Substitutions in a minibinder against a Pseudomonas DUF6957 protein

The target is a DUF6957 domain-containing protein from Pseudomonas, possibly just one domain of it: MKKMIVTDAELLSNLLFGPGQPLGGSRLGDEELVRLASETFSEKPFCVVRHWMLLDVMLPQSMEKDIKAQGTQATILYAQVMVFDSRGMHQPGGSVLSSYQLEFDGCVFESKDTVFILAGRGSRKHASLPAVQALAAY

The starting design is a minibinder of 68 residues: NNEEEEEEEDEILEAMERILEALRRRLSRSGDEEERRVLSRAIDYVSMAYPLLRVKFRRRRRERAAAQ

Co-folded model of the target and the binder:
């Protein structure tokens, strides 16, 4: 038990506190974003998130080929704070990790299941697959 | 029909692009602090609404294609 926890903690720390490219998200307030997204999507899941990062996952070439064949790219979204979840889940302050990117357009990250509205400042980083796995398990 | 709907969607997005460009041009020429504040807020709104609408239309097109 403790052996794997220490290794995961190091991977997580390096990912979360390591260098990244600063990015800007929407400057609109949380209520404005929720209203705008709700008016845009009537039946599609969306989340408004803060303190986010885009993770370009370093995958073997064969895995990256498979992901691109599905119409996606090897980028995922991690956000430390879910401000709003249209599915009615209540995890204020809870974190979220997306599936692979279908499209990234300005402040909007689209995954297969969910649209993420990126509020405020965030970052973009490279991430190893083990680091992402440690993040998902946490 | 699908072609007419997609043409209308493209026209809406193109119109929003022109609006955003016009707002940015006006902001670049403005020296009045109140006007600049109003324009900046409008730009923030439209620059968020645009990608949301693009995602909506992209999803609709995928759904239409799947519903042969």
């Amino acid at each position: 038990m403790k052996k794997m926890i220490v290794t995961d903690a190091e991977l997580l720390s390096n990912l979360l506190f390591g260098p990244g490219q600063p990015l800007g998200g929407s400057r609109l307030g949380d209520e404005e974003l929720v209203r705008l997204a709700s008016e845009t999507f009537s039946e599609k899941p969306f989340c408004v998130v803060r303190h986010w990062m885009l993770l370009d996952v370093m995958l073997p070439q064969s895995m990256e080929k498979d992901i691109k064949a599905q119409g996606t790219q090897a980028t995922i979204l991690y956000a430390q704070v879910m401000v709003f979840d249209s599915r009615g889940m209540h995890q204020p302050g809870g974190s979220v990790l997306s599936s692979y990117q279908l499209e990234f357009d300005g402040c909007v990250f689209e995954s297969k299941d969910t649209v993420f509205i990126l509020a405020g400042r965030g970052s973009r980083k490279h991430a190893s697959l083990p680091a992402v796995q440690a993040l998902a398990a946490y | 029909n699908n072609e007419e709907e997609e043409e209308e969607e493209d026209e809406i997005l193109e119109a929003m692009e022109r609006i955003l460009e016009a707002l940015r041009r006006r902001l670049s020429r403005s020296g009045d602090e109140e006007e600049r504040r109003v324009l900046s807020r409008a730009i923030d709104y439209v620059s968020m609404a645009y990608p949301l609408l693009r995602v909506k239309f992209r999803r609709r097109r995928r759904e239409r294609a799947a519903a042969q």

The site on the target spans a helix and neighbouring strands and loops. Leu28, Leu33, Leu36, Ala37, Thr40, Phe41, Cys107, Val108 and Ile117 form a largely nonpolar patch. Its charged surroundings include the acids Glu32, Glu43, Glu103, Asp105 and Glu110, along with Arg27 and Lys44. The binder lays its second helix across this surface, from Arg41 to Glu63.

All structures and binding effects here are predicted by a model, and none is an experimental result. Each step makes substitutions in the incumbent, meaning the best design so far, and is compared with it.

The first step is R41E, which reverses the charge of binder Arg41, a salt-bridge partner of target Glu32 at one end of the interface. Predicted binding is about the same, so the starting design remains the incumbent. The glutamate finds no lasting partner, while binder Tyr45 comes against Glu32 and several other contacts shift. The original bridge probably contributes little, as is common for ion pairs that compete with water.

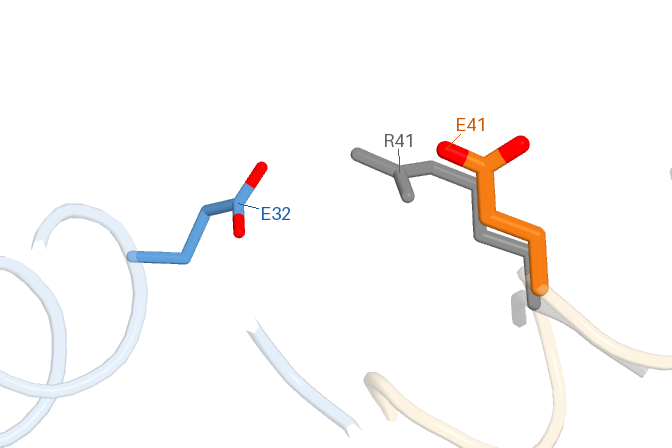
R41E beside target Glu32, with the old side chain in gray, the new one in orange and the target in blue. Throughout, dashed lines are the polar contacts of just the one model drawn; the text follows the consensus of the predictions, so the two can differ.

Next is M48Y. Binder Met48 sits in the nonpolar patch among target Leu28, Leu33, Leu36, Cys107 and Ile117. The substitution is predicted to be damaging and is dropped. Tyrosine reaches the same residues and adds a hydrogen bond to the backbone of Leu33, but binder Tyr45 and Ala49 lose target Leu36, and binder Leu52 loses target Ile117. Although new hydrogen bonds also form nearby, the rigid ring seems to disturb the packing of its neighbours.

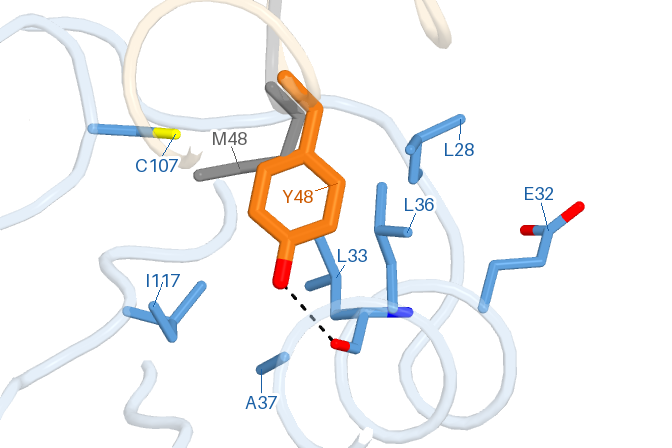
M48Y among target Leu28, Leu33, Leu36, Cys107 and Ile117.

Y45R/V55A changes binder Tyr45, which rests on target Leu36, and binder Val55, which meets target Phe41, Val108 and Glu110. By the model, this design is less likely to bind, and it is set aside. The arginine forms a salt bridge with target Glu32, while the alanine keeps only Phe41. Lost nonpolar contact plausibly outweighs the new ion pair, though the cost cannot be assigned to either substitution alone.

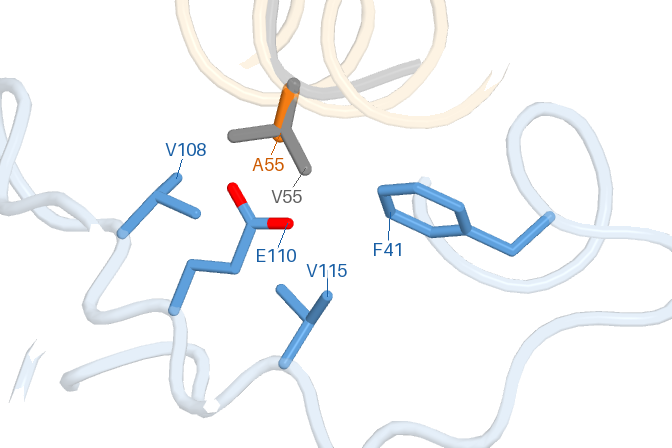
V55A with target Phe41, Val108, Glu110 and Val115.

In S40L/R58Y, the binder residues replaced are Ser40, which only grazes target Arg27, and Arg58, which lies against target Glu103 and pairs with target Glu110. Predicted binding is far weaker, and the incumbent stands. The model cannot place this binder on the target with confidence, so there are no reliable new contacts to explain the loss or to show which substitution causes it.

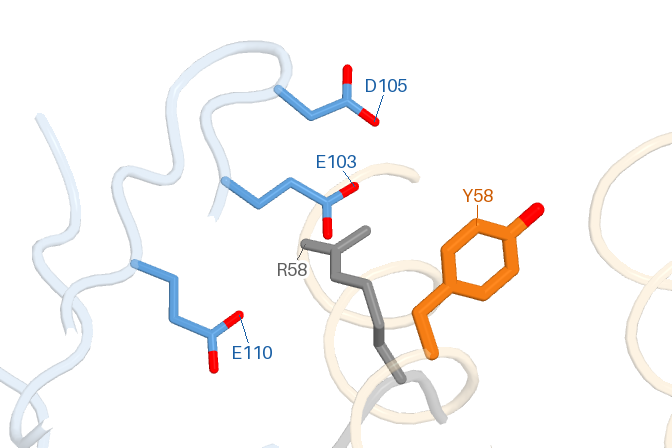
R58Y with target Glu103, Asp105 and Glu110.

Y45V/P51H again replaces the binder tyrosine on target Leu36, now together with binder Pro51, which touches target Asp105 and Val108. The pair is predicted to be advantageous and gives a new incumbent. The histidine hydrogen-bonds to Asp105 and lies against it and target Gly106, whereas the valine just brushes target Leu28 and Glu32. Binder Arg58 switches its salt bridge from target Glu110 to Glu103, which binder Arg62 also reaches. The hydrogen bond may help, as may removing a mid-helix proline, which lacks the amide hydrogen that a regular helix needs. This step does not separate the effects of the two substitutions.

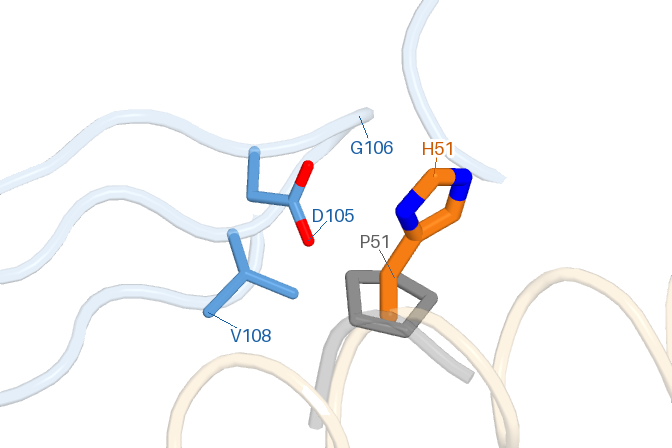
P51H next to target Asp105, Gly106 and Val108.

R41M/R58T removes two binder arginines, Arg41 opposite target Glu32 and Arg58 opposite target Glu103, both in salt bridges. Predicted binding hardly moves, and neither substitution is kept. The methionine has no stable contact, the threonine only skims Glu103, and binder Arg62 also loses its bridge to that residue. These particular ion pairs appear dispensable.

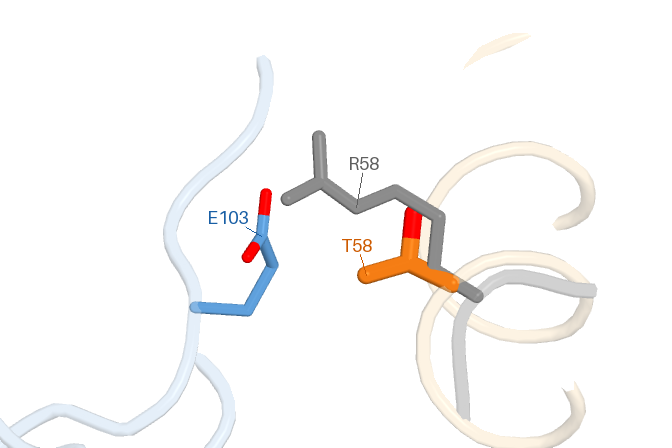
R58T opposite target Glu103.

The following step, L52M, concerns the middle of the binding helix, where Leu52 contacts target Leu36, Thr40, Phe41 and Val108. The model finds this design more likely to bind, so Met52 is carried forward. It keeps Leu36, Thr40 and Phe41, gives up Val108, and reaches target Ala37 and Ile117. Methionine is longer than leucine and unbranched, which probably lets it extend further between the target's helix and strand while staying nonpolar.

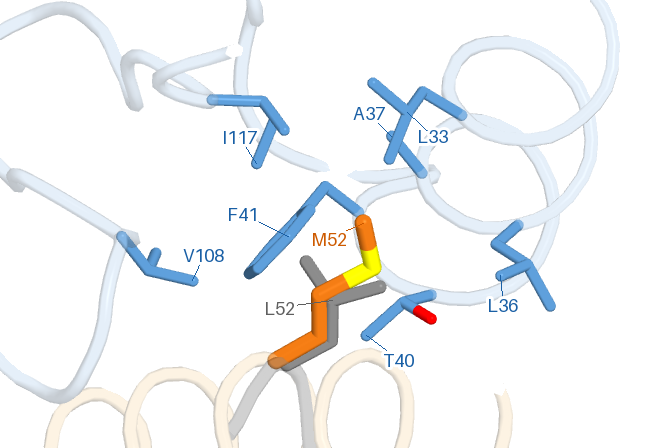
L52M among target Leu36, Ala37, Thr40, Phe41, Val108 and Ile117.

A49V enlarges binder Ala49, which sits a turn from Met52 and has no persistent target contact in the incumbent. Predicted binding is stronger, and this becomes the incumbent. The valine reaches target Leu36, while binder Met48 lets go of that residue and binder Arg59 gains a salt bridge to target Glu43. A likely reason for the gain is that the added methyl groups fill a gap beside the leucine.

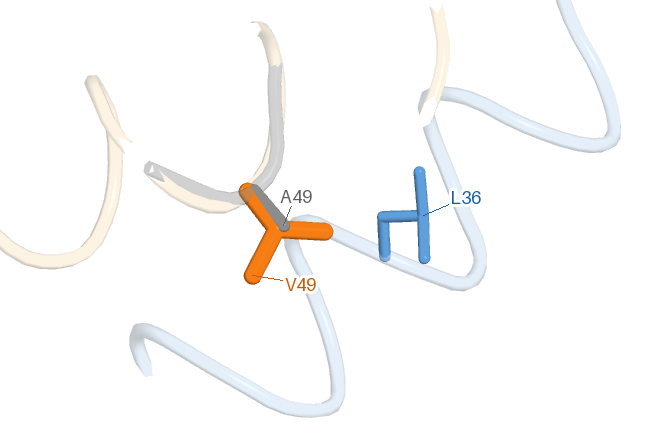
A49V beside target Leu36.

M48L returns to binder Met48, now in contact with target Leu28, Leu33, Cys107 and Ile117. Leucine is predicted to be tolerated, with no real gain, so methionine stays. The leucine touches target Leu28 and Leu36, and binder Ser40 picks up a hydrogen bond to target Arg27. Taken with the tyrosine result, this suggests that the position needs a medium-sized nonpolar side chain more than any exact set of partners.

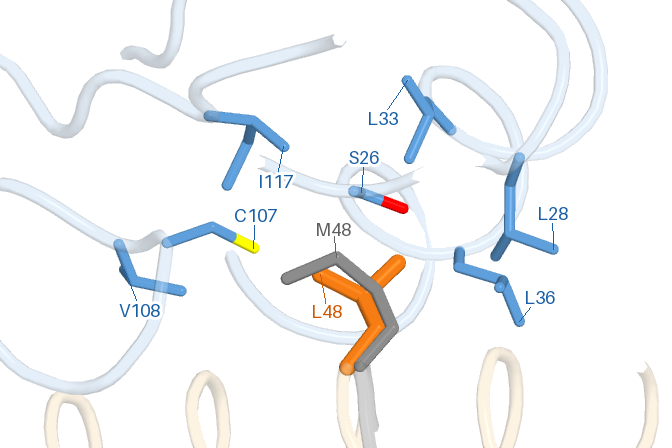
M48L among target Leu28, Leu33, Leu36, Cys107 and Ile117.

R60L alters binder Arg60, which is on the binding helix but has no regular partner on the target. The design is about as likely to bind as before, by the model, and is not adopted. Leucine makes no steady contact either, and the shifts elsewhere, including loss of the bridge from binder Arg59 to target Glu43, seem to have little net effect.

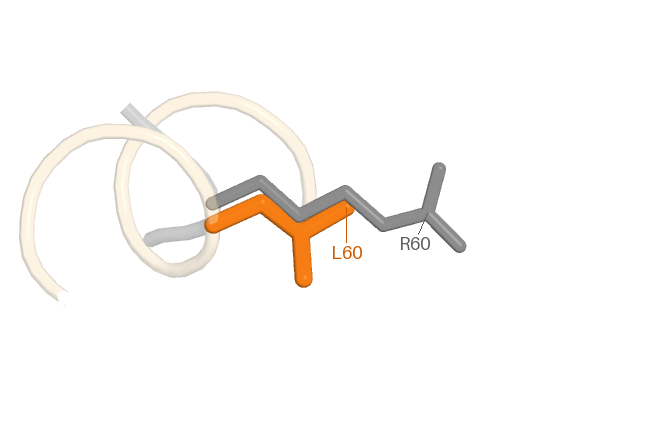
R60L, with no target residue near enough to be drawn.

With H51L, the residue replaced is binder His51, which hydrogen-bonds to target Asp105 and sits against it and Gly106. The result is weaker predicted binding, so histidine is retained. Leucine covers the same residues but cannot form the hydrogen bond, and binder Arg54 also loses its close packing with Asp105. This points to a polar role for histidine beyond simply replacing proline, since leucine suits a helix well.

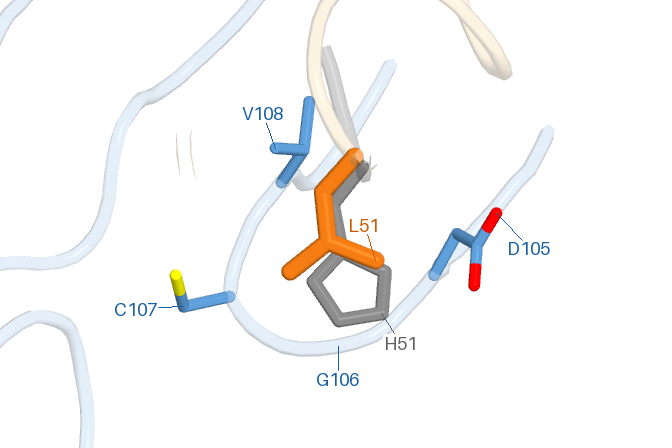
H51L with target Asp105, Gly106, Cys107 and Val108.

R58H changes binder Arg58, which at this stage leans on target Glu103 and forms salt bridges with it and Asp105. The substitution is predicted to be tolerated, leaving the incumbent in place. Histidine stays against Glu103 and hydrogen-bonds to it. As with the earlier threonine, a full positive charge looks unnecessary here.

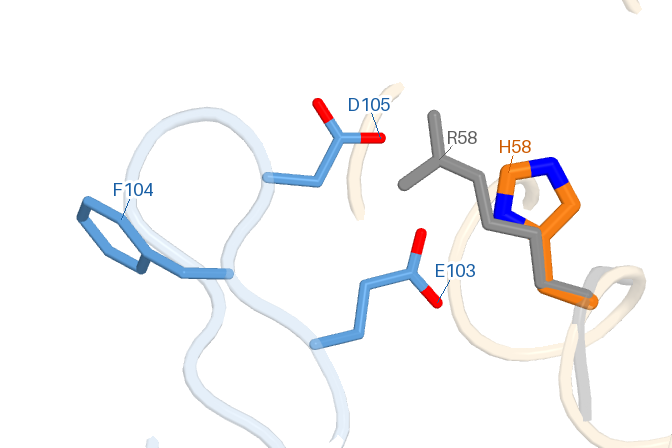
R58H near target Glu103, Phe104 and Asp105.

R29E reverses a charge on the binder's first helix, where Arg29 has no sustained contact with the target. Predicted binding is essentially unchanged, and the substitution is not kept. The glutamate does not engage the target either, which probably explains the indifference. Binder Arg59 again loses its bridge to target Glu43 without evident cost.

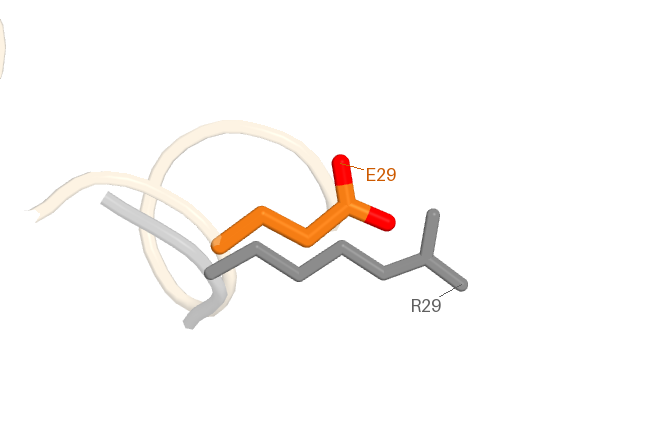
R29E, with no target residue within drawing distance.

V45D puts an acid in place of binder Val45, which now rests against target Leu28. This is predicted to be damaging, and valine stays. The aspartate loses the leucine contact and sits close to target Glu32. Repulsion between the carboxylates, added to the lost nonpolar contact, is the likely cause.

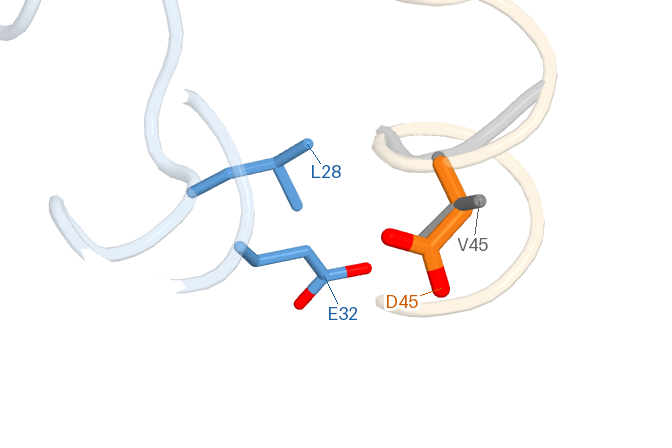
V45D beside target Leu28 and Glu32.

E33G/M48L combines a change at binder Glu33, which has no stable target contact, with leucine in place of Met48, the binder residue against target Leu28, Leu33, Cys107 and Ile117. The model sees little difference in binding, so the incumbent holds. Leucine again settles on target Leu28 and Leu36, and the glycine has no partner. Glycine tends to destabilize helices, but no penalty is apparent this far along the second helix from the interface.

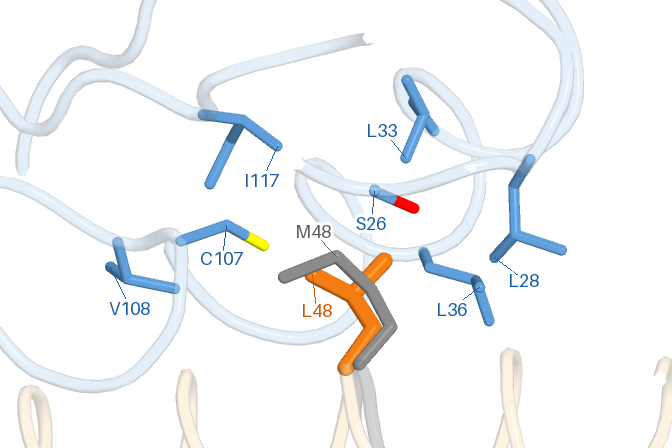
M48L with target Ser26, Leu28, Leu33, Leu36, Cys107 and Ile117.

R59Q neutralizes binder Arg59, the salt-bridge partner of target Glu43. Glutamine is predicted to be tolerated but brings no clear advantage, and arginine remains. The new side chain lies against target Lys44 instead. The bridge has already vanished in several neutral steps, so it probably adds little.

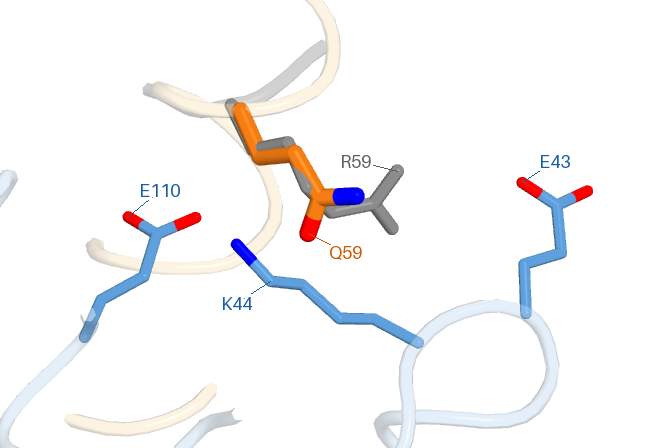
R59Q near target Glu43, Lys44 and Glu110.

D44L/H51R replaces binder Asp44, which lies along target Arg27 and Leu28, and binder His51, with its hydrogen bond to target Asp105 and contact with Gly106. The design is less likely to bind, by the model, and is discarded. Leucine keeps the aspartate's partners, while arginine forms a salt bridge with Asp105 and loses Gly106. Histidine may fit this spot better than a long cation does, which would agree with its advantage over leucine, but D44L could also be responsible.

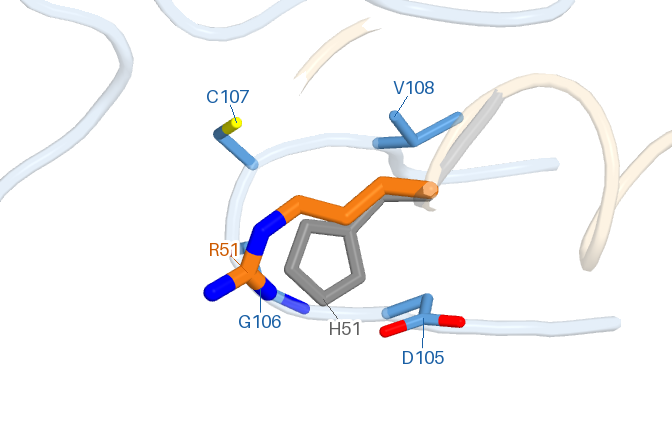
H51R with target Asp105, Gly106, Cys107 and Val108.

V55Y introduces an aromatic ring at binder Val55, currently seated on target Val108 and Glu110. It is predicted to be severely damaging, and the incumbent is unchanged. Tyrosine keeps those partners, adds target Phe41 and Val115, and hydrogen-bonds to Glu110. A turn away, however, binder His51 loses both its hydrogen bond and its packing with target Asp105. The ring probably shifts the helix out of its seat, so extra contacts at one position come with a poorer fit overall.

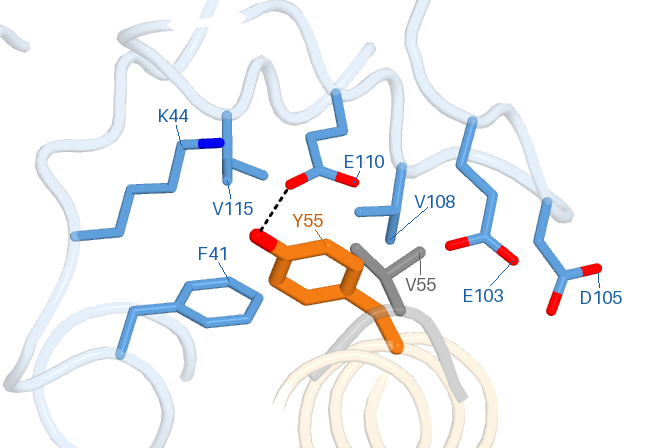
V55Y among target Phe41, Asp105, Val108, Glu110 and Val115.

R62N shortens and neutralizes binder Arg62, which forms salt bridges with target Glu103 and Glu110 while lying near the like charge of target Lys44. Predicted binding weakens, so arginine is kept. Asparagine makes no lasting contact, and binder Arg59 moves from target Glu43 to Glu110. That exchange apparently cannot replace a long cation able to reach both Glu103 and Glu110.

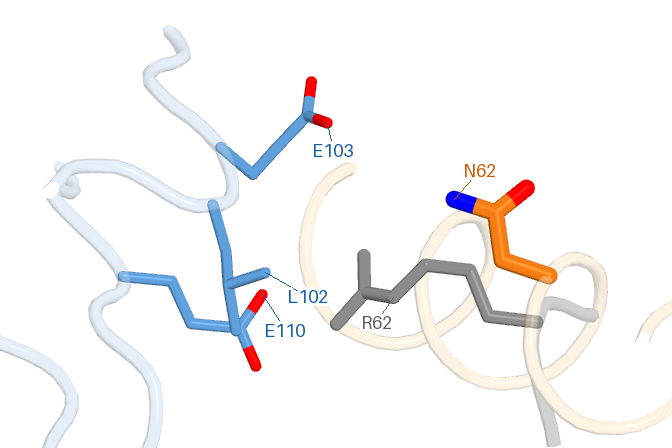
R62N near target Leu102, Glu103 and Glu110.

The best design overall carries Y45V/A49V/P51H/L52M: NNEEEEEEEDEILEAMERILEALRRRLSRSGDEEERRVLSRAIDVVSMVYHMLRVKFRRRRRERAAAQ

Its predicted binding is far stronger than that of the starting design, and the model is confident about its interface.

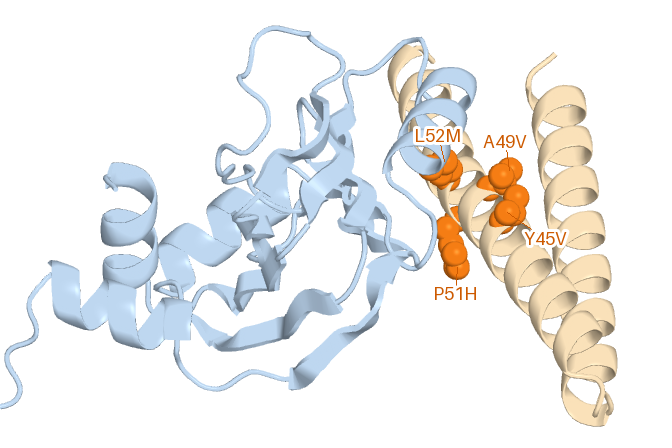
The whole final complex, with the target in pale blue, the binder in pale orange and side chains that differ from the start as orange spheres.

For this target, the predictions favor a helix with moderately sized nonpolar side chains at the centre of its binding face. On the binder, that means methionine or leucine at 48 by target Leu28, valine at 49 against target Leu36, and methionine at 52 reaching target Ala37 and Ile117. Valine suits position 45, beside target Leu28, and position 55, over target Val108.

Toward the acidic edge, the predictions favor binder His51 hydrogen-bonded to target Asp105 and binder Arg62 paired with target Glu103 and Glu110. The binder's charges at 41, 58 and 59 look replaceable, and the substitutions tried at 29, 33 and 60 make little difference. Binder Arg54 and Lys56 contact target Asp105 and Thr40 respectively, but no step tests their importance.

The predictions argue against tyrosine at binder positions 48 and 55, an acid at 45 next to target Glu32, a purely nonpolar replacement for His51, a short neutral side chain at 62, and the S40L/R58Y combination. They favor added reach where it fills a nonpolar gap and leaves the rest of the helix seated.